# Minibinder design against a phage XkdN-like protein from Psychrobacter

Target sequence: MKKIETKGVLDKAAILAFASNSALKVEKIELSEMGGEVYIKELTAGEREALEKQMQSQTDKNAVRATVFVHSVCNADGELMFNVEDIEAIKQLPSRPVIKVFNRSNEINGITPEQVDTAEKNS

Starting binder: SRSSREELEMLLDEIWELMSKNPEFNGEALDPFISLIFRVDKIEENDDDDDDDESAMEKLLKAMRRFIEKLKSRIKKKKN

Folding the sequences together gives this model.
């Protein structure tokens, strides 16, 4: 049958089904400087809020990439591997793998390097 | 040891200070701030193309100055 119904309007049950499933991206990423691979994830709204709150409480602007790292790196099942207490340890890692995770996490989560520039232009 | 790099650090510090002193604007400011740091990383990743790097850095600094002015204006308006 036909077409129909291309449904543009979601109901409560459909929205909550998305909230309870694992449709979020989990991507394997190579960290060759560390001799292995990790996973990074798309954050839920709650996980994103937790990242924002940690960033607001930070007194060290140089911890931004490490903060994103601990909120993004997970196992194959999407379970985060690190806690906020690990941020200082992540700051001691070689910079290239931390930057690689930071950059790819941003792409997965819809933050682009042109966002501040292009958003202003389009507004 | 570039003066553009020094200005980048000064502007990042200024944005960080504004966000720290005005946490009610973090929902507006945090994603752009992360985007700026990401843009720095992308510029450095493309070191092989030095003319493009200088132009991209100049565009970034200009965007940062505009963002700072916009944020200051919004902060001042809210404090009316």
């Amino acid at each position: 049958m036909k077409k129909i119904e291309t449904k543009g309007v979601l109901d409560k049950a459909a929205i909550l089904a998305f909230a309870s499933n694992s449709a979020l991206k989990v991507e394997k990423i190579e960290l060759s400087e560390m001799g292995g691979e990790v996973y990074i994830k798309e954050l839920t709204a709650g996980e994103r809020e937790a990242l924002e709150k940690q960033m607001q409480s930070q007194t060290d602007k140089n911890a931004v990439r490490a903060t994103v790292f601990v909120h993004s790196v997970c196992n194959a099942d999407g379970e985060l591997m690190f806690n906020v207490e690990d941020i200082e340890a992540i700051k001691q890692l070689p910079s290239r793998p931390v930057i690689k995770v930071f950059n790819r996490s941003n792409e997965i989560n819809g933050i682009t390097p042109e966002q501040v520039d292009t958003a202003e232009k389009n507004s | 040891s570039r003066s553009s790099r020094e200005e980048l650090e000064m502007l990042l510090d200024e944005i960080w200070e504004l966000m720290s002193k005005n946490p009610e604007f973090n929902g507006e400011a945090l994603d752009p701030f992360i985007s700026l740091i990401f843009r720095v990383d992308k510029i450095e990743e493309n070191d092989d193309d030095d003319d493009d790097d200088e132009s991209a850095m100049e565009k970034l600094l200009k965007a940062m100055r505009r963002f700072i002015e916009k944020l200051k204006s919004r902060i001042k308006k809210k404090k009316n």

Every structure and binding outcome described here was computed, not measured.

## 1. L30Y, S35Y and D41L

This variant ranked far worse than the starting design. In the binder's second helix, Leu30 had rested against target Glu52 and Met55, Ser35 had hydrogen-bonded to the target backbone, and Asp41 had paired with target Arg65. No reliable binding geometry emerged, so the cause remained unresolved.

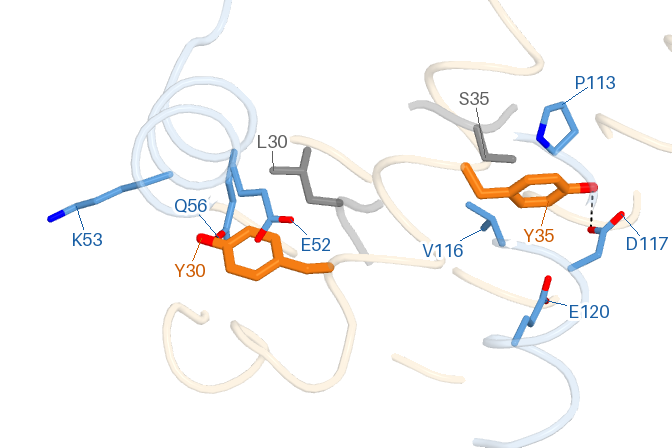
S35Y and L30Y near target Glu52, Gln56, Pro113 and Val116, with old side chains gray, new ones orange and target residues blue. The close-ups each come from a single predicted structure, whose polar contacts are dashed; the description keeps to bonds found in a majority of the models.

## 2. S35H, L36F and F38H

Predicted binding was much weaker with these second-helix substitutions, and the binder's placement was uncertain. Leu36 had touched target Val116, and Phe38 had lain among target residues including Asn103, Ile111 and Pro113. Polar histidine may have suited that site poorly, but its effect was not isolated.

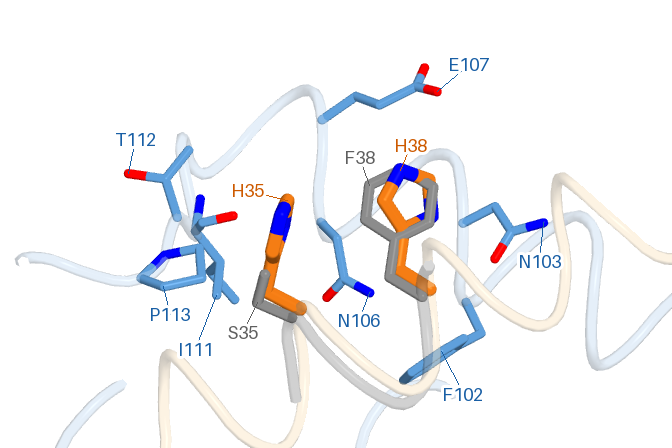
F38H and S35H near target Phe102, Ile111 and Pro113.

## 3. F38M

F38M was expected to enhance affinity and became the current lead. Methionine kept most of the ring's contacts, exchanging target Glu107 for Phe102. Binder Ile34 gained target Asn106, and binder Ser35 and Arg39 reached target Val116 as binder Phe67 left it. A flexible hydrophobic chain probably let the helix settle more closely.

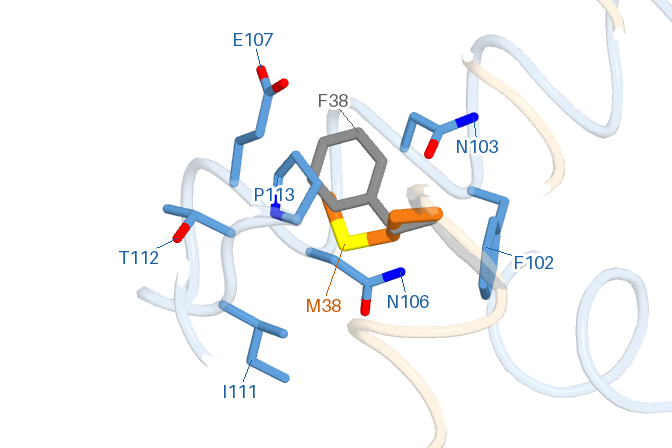
F38M among target Phe102, Asn103, Asn106, Ile111 and Pro113.

## 4. L12W, L36Y and K42R

Computed binding went down with this combination. Arg42 preserved the binder's salt bridge to target Glu114 and added contact with Pro113. However, Trp12 only grazed target Lys61, Tyr36 lost target Val116, and the binder's Glu9 no longer paired with Lys61. The larger aromatics may have fitted less well than the leucines.

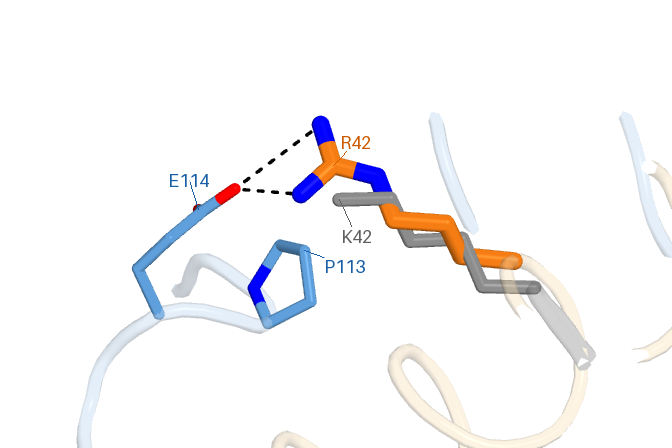
K42R beside target Pro113 and Glu114.

## 5. P23K, R39I and K42M

Together these substitutions were predicted to be helpful, and the variant became the current lead. Binder Ile39 and Met42 gave up salt bridges to target Asp117 and Glu114, but both lay against target Pro113, and Ile39 retained Val116. In the binder's loop, Lys23 met target Gln56 more fully, while Phe25 gained target Met55 and Gln56. Better nonpolar packing plausibly outweighed the lost charge pairs and some of Ser35's hydrogen bonds.

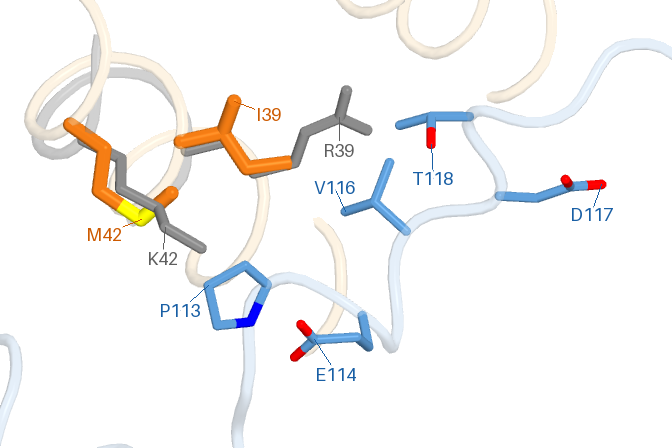
R39I and K42M near target Pro113, Glu114, Val116 and Asp117.

## 6. K59R

K59R was predicted to be harmless but brought no gain, so it was not kept. Lys59, in the binder's third helix, had only brushed target Thr118, and arginine found no lasting partner.

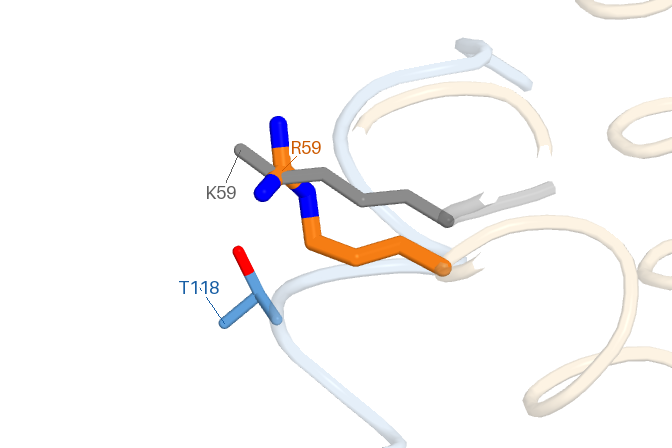
K59R near target Thr118.

## 7. E9D and L60T

This pair ranked better and was carried forward as the current lead. The binder's shorter Asp9 kept the salt bridge to target Lys61, while position 60 stayed off the interface. Binder Asp13 gained packing against Lys61, and binder Trp16 gained target Met55 and a hydrogen bond to the backbone of target Thr59. The first helix seemed better seated, though neither substitution could be credited alone.

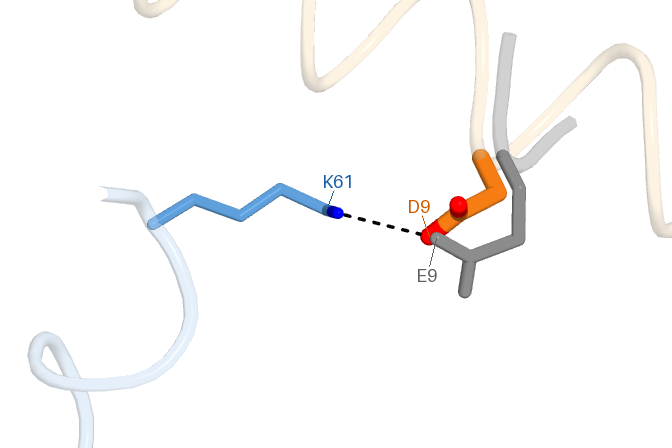
E9D beside target Lys61.

## 8. E45D and A56L

Computed binding was about unchanged by these substitutions, and the current lead stayed. Neither binder position had steadily touched the target. Asp45 now formed a salt bridge with target Arg96 and Leu56 skimmed target Thr118, but these peripheral additions apparently counted for little.

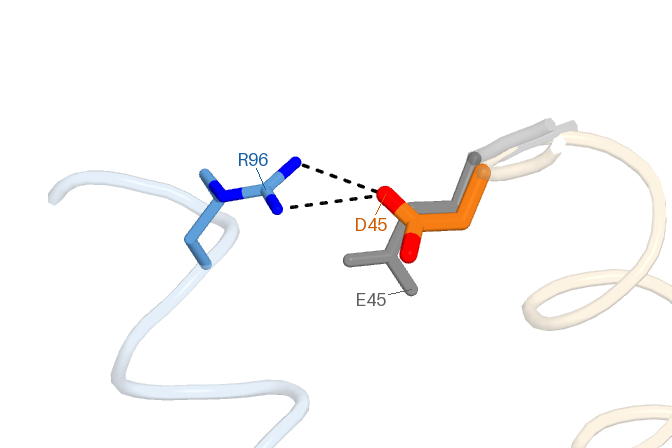
E45D beside target Arg96.

## 9. D41Q and K59R

Predicted binding fell sharply for this variant. Binder Gln41 traded the salt bridge with target Arg65 for a neutral hydrogen bond, and touched target Phe102 instead of Ile99. Binder Arg59 just reached target Glu120, and Trp16 lost its hydrogen bond to the target. Since K59R alone had been neutral in an earlier lead, losing the charge at 41 was the likelier cause.

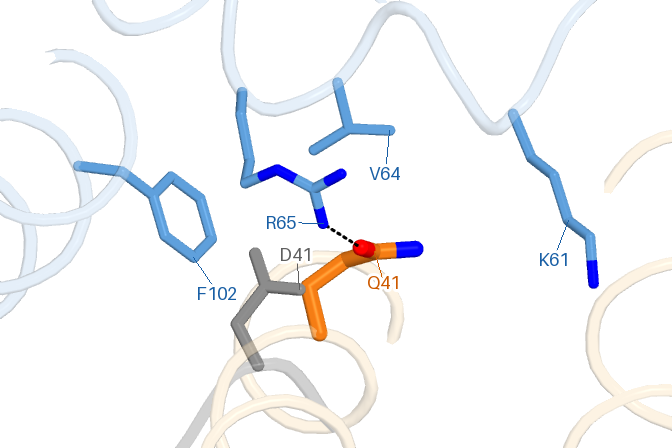
D41Q near target Arg65 and Phe102, with the old binder laid onto the new pose.

## 10. W16E

W16E was expected to reduce affinity greatly. The binder's tryptophan had spread across target Met55, Gln58 to Lys61, and Val64. Glutamate kept only Asp60 and Lys61, hydrogen-bonding to the latter's backbone, and binder Asp9 and Asp13 lost their salt bridges to Lys61. New contacts with target Thr59 from elsewhere in the binder apparently could not replace the broad ring.

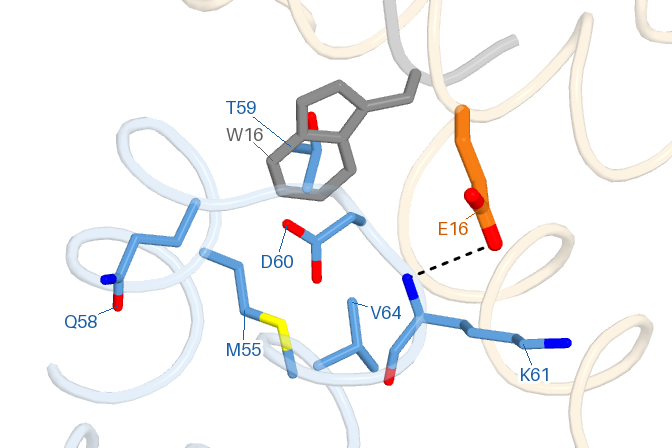
W16E among target Met55, Gln58, Thr59, Asp60, Lys61 and Val64.

## 11. M19V

On its own, M19V ranked far worse. Met19, in the binder's first helix, had made no steady target contact. Val19 gained a backbone hydrogen bond to target Gln56, but binder Phe25 lost target Met55 and Gln56, and Trp16 lost its bond to target Thr59. Methionine may have supported these neighbors from within the binder in a way that short, branched valine could not.

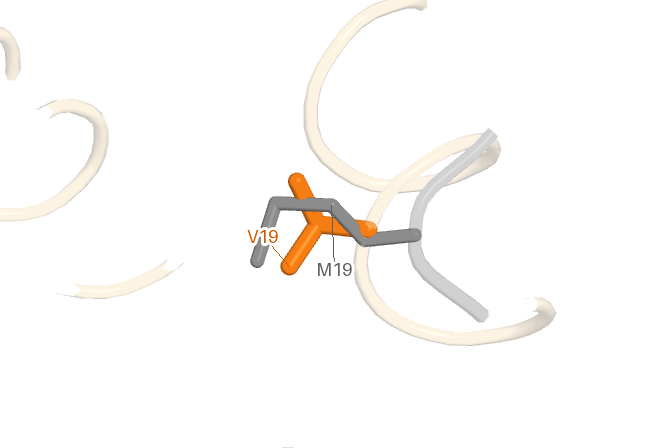
M19V, with no target residue close enough to be drawn.

## 12. S20H, S35N and A56L

These substitutions were predicted to be harmful. Binder Asn35 touched target Ile111 but lacked serine's hydrogen bond to the backbone of target Thr112, and binder Trp16 lost target Met55. His20 lightly met target Gln56 and Gln58, and Leu56 reached target Val116, apparently without making up for those losses.

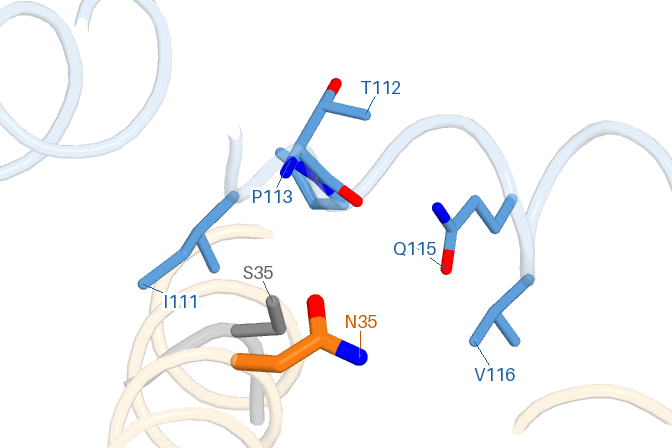
S35N near target Ile111, Thr112 and Pro113.

## 13. M19V and D50S

Computed binding dropped steeply with this pair. Binder loop position 50 had no steady target contact as either residue. Val19 again bonded through its backbone to target Gln56, while binder Trp16 lost target Thr59 and Phe25 lost target Met55. The resemblance to M19V alone pointed to the valine.

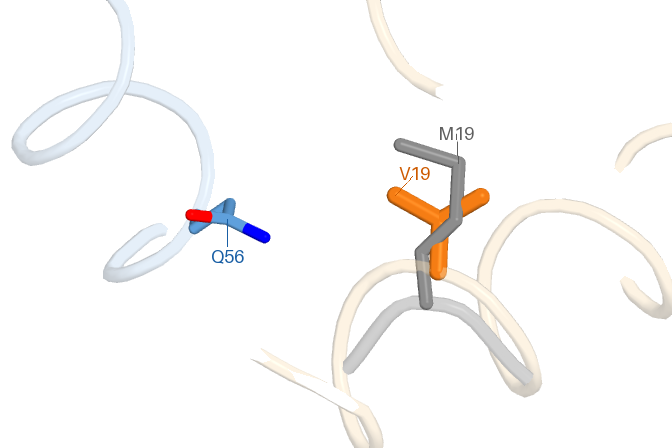
M19V near target Gln56.

## 14. D31F, F33Y and I34V

Predicted binding was far weaker after these second-helix substitutions. Binder Phe31 still touched target Arg48 and Ile111 and removed a like-charge pairing with target Glu52, but sacrificed the Arg48 salt bridge. Tyr33 left target Lys61, whereas Val34 kept isoleucine's partners. First-helix contacts with target Lys61 and Met55 also disappeared, suggesting a wider disturbance.

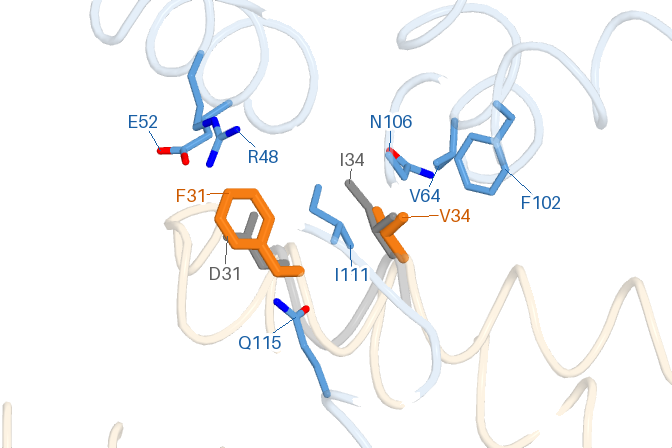
I34V and D31F near target Arg48, Glu52, Phe102 and Ile111.

## 15. L30E, M38L and K59Y

This variant ranked far below the current lead and yielded no dependable complex. Binder Glu30 would have put a negative charge beside target Glu52 and Met55, and branched Leu38 might not have followed methionine's path between target Phe102 and Pro113. Position 59 had been peripheral. These explanations remained tentative.

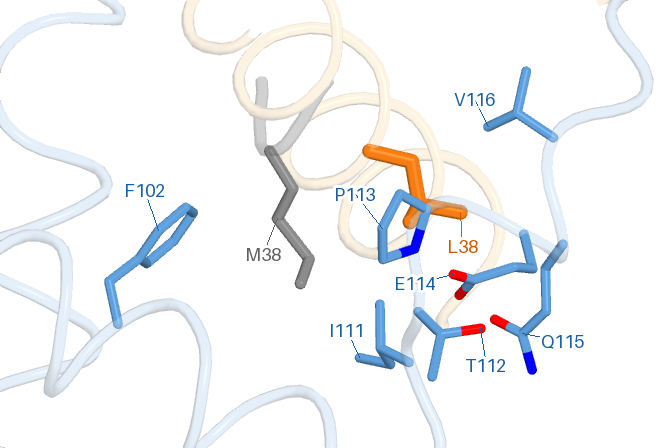
M38L near target Phe102, Ile111 and Pro113, with the variant laid onto the earlier design's pose.

## 16. D41Q, A63S and R66I

A large loss of affinity was expected from this combination, which could not be placed reliably on the target. It removed the binder's charge opposite target Arg65, along with the Arg66 side chain that had hydrogen-bonded to the backbone of target Asp117 and Ala119. Binder Ala63 had made only glancing contacts.

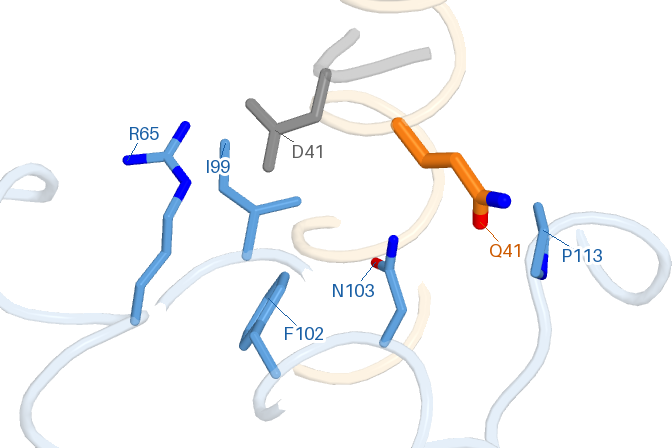
D41Q near target Arg65, Ile99 and Phe102, with the variant laid onto the earlier design's pose.

## 17. W16I, F25M and I34V

These substitutions were predicted to be very harmful, and the binding geometry was uncertain. They shrank the binder's side chains facing target Met55, Gln56 and Phe102. As with W16E, losing the tryptophan ring may have mattered, even with a hydrophobic replacement.

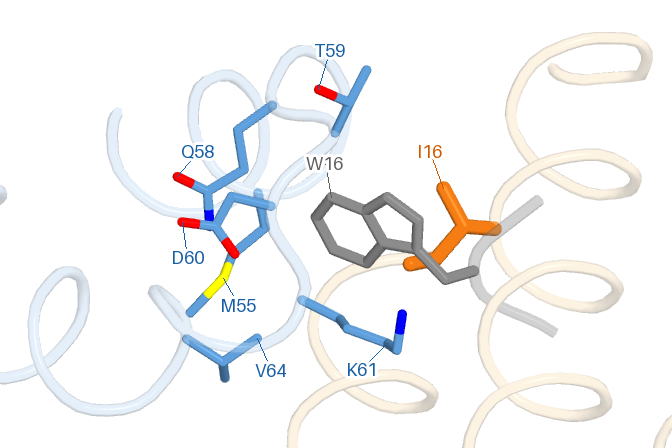
W16I among target Met55, Gln58, Thr59, Lys61 and Val64.

## 18. L30I, K59V and A63V

Computed binding went far down with these branched residues. Binder Ile30 kept target Glu52 and Met55 and added Gln56, Val63 met target Val116, and Val59 grazed target Asp117. Those contacts did not explain the decline. It may have reflected losses elsewhere: binder Asp9, Trp16 and Phe25 gave up interactions with target Lys61, Thr59 and Met55, respectively.

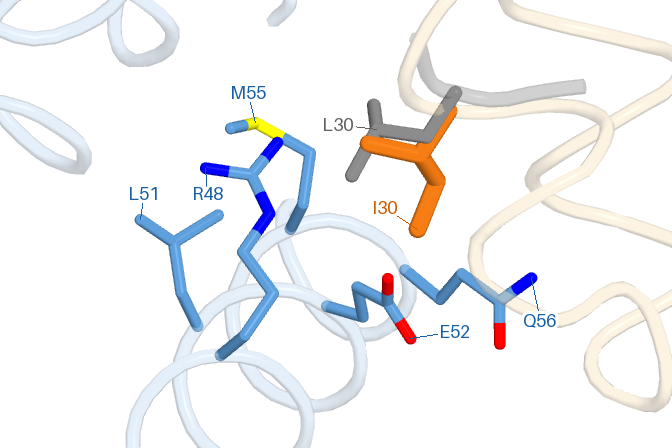
L30I near target Glu52, Met55 and Gln56.

## 19. D41Q and A56L

The variant carrying this pair ranked worse. Binder Gln41 hydrogen-bonded to target Arg65 and Asn103 and lay against Ile99 and Phe102, while Leu56 had no steady partner. Binder Trp16 again lost its hydrogen bond, and Met38 lost target Ile111. Extra neutral contacts seemed a poor exchange for the salt bridge.

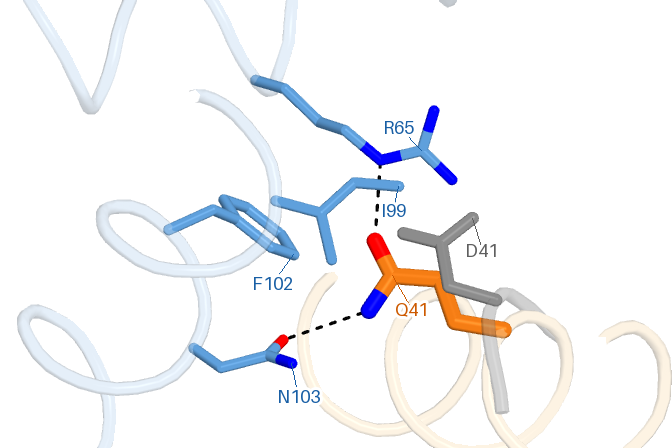
D41Q among target Arg65, Ile99, Phe102 and Asn103.

## What the predictions favored

The best design was variant 7, which carried E9D, P23K, F38M, R39I, K42M and L60T. It ranked far better than the starting design and had a confidently predicted interface.

Final binder: SRSSREELDMLLDEIWELMSKNKEFNGEALDPFISLIMIVDMIEENDDDDDDDESAMEKTLKAMRRFIEKLKSRIKKKKN

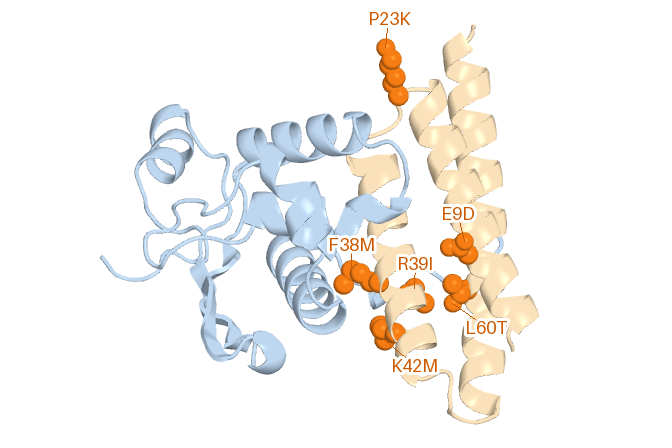
The final complex, with the target pale blue, the binder pale orange and side chains that differ from the start shown as orange spheres.

The predictions favored a hydrophobic second helix in the binder: Ile34, Ile37 and flexible Met38 against target Phe102, and Leu36, Ile39 and Met42 along target Pro113 and Val116. The binder's broad Trp16 ring covered the target from Met55 to Val64, with Phe25 and Leu30 also meeting Met55 and Met19 probably supporting them.

Around this packing, the favored design placed acids opposite the target's basic residues: Asp9 and Asp13 at Lys61, Asp31 at Arg48, and Asp41 at Arg65. The binder's small Ser35 and long Arg66 hydrogen-bonded to the target backbone.

The clearest substitutions to avoid were W16E and M19V, each predicted to be very harmful alone. Every variant that neutralized Asp41, enlarged Ser35 or replaced Leu30 or Leu36 also ranked worse, though always alongside other changes. New peripheral contacts offered little predicted benefit, especially when those of Trp16 or Phe25 were lost.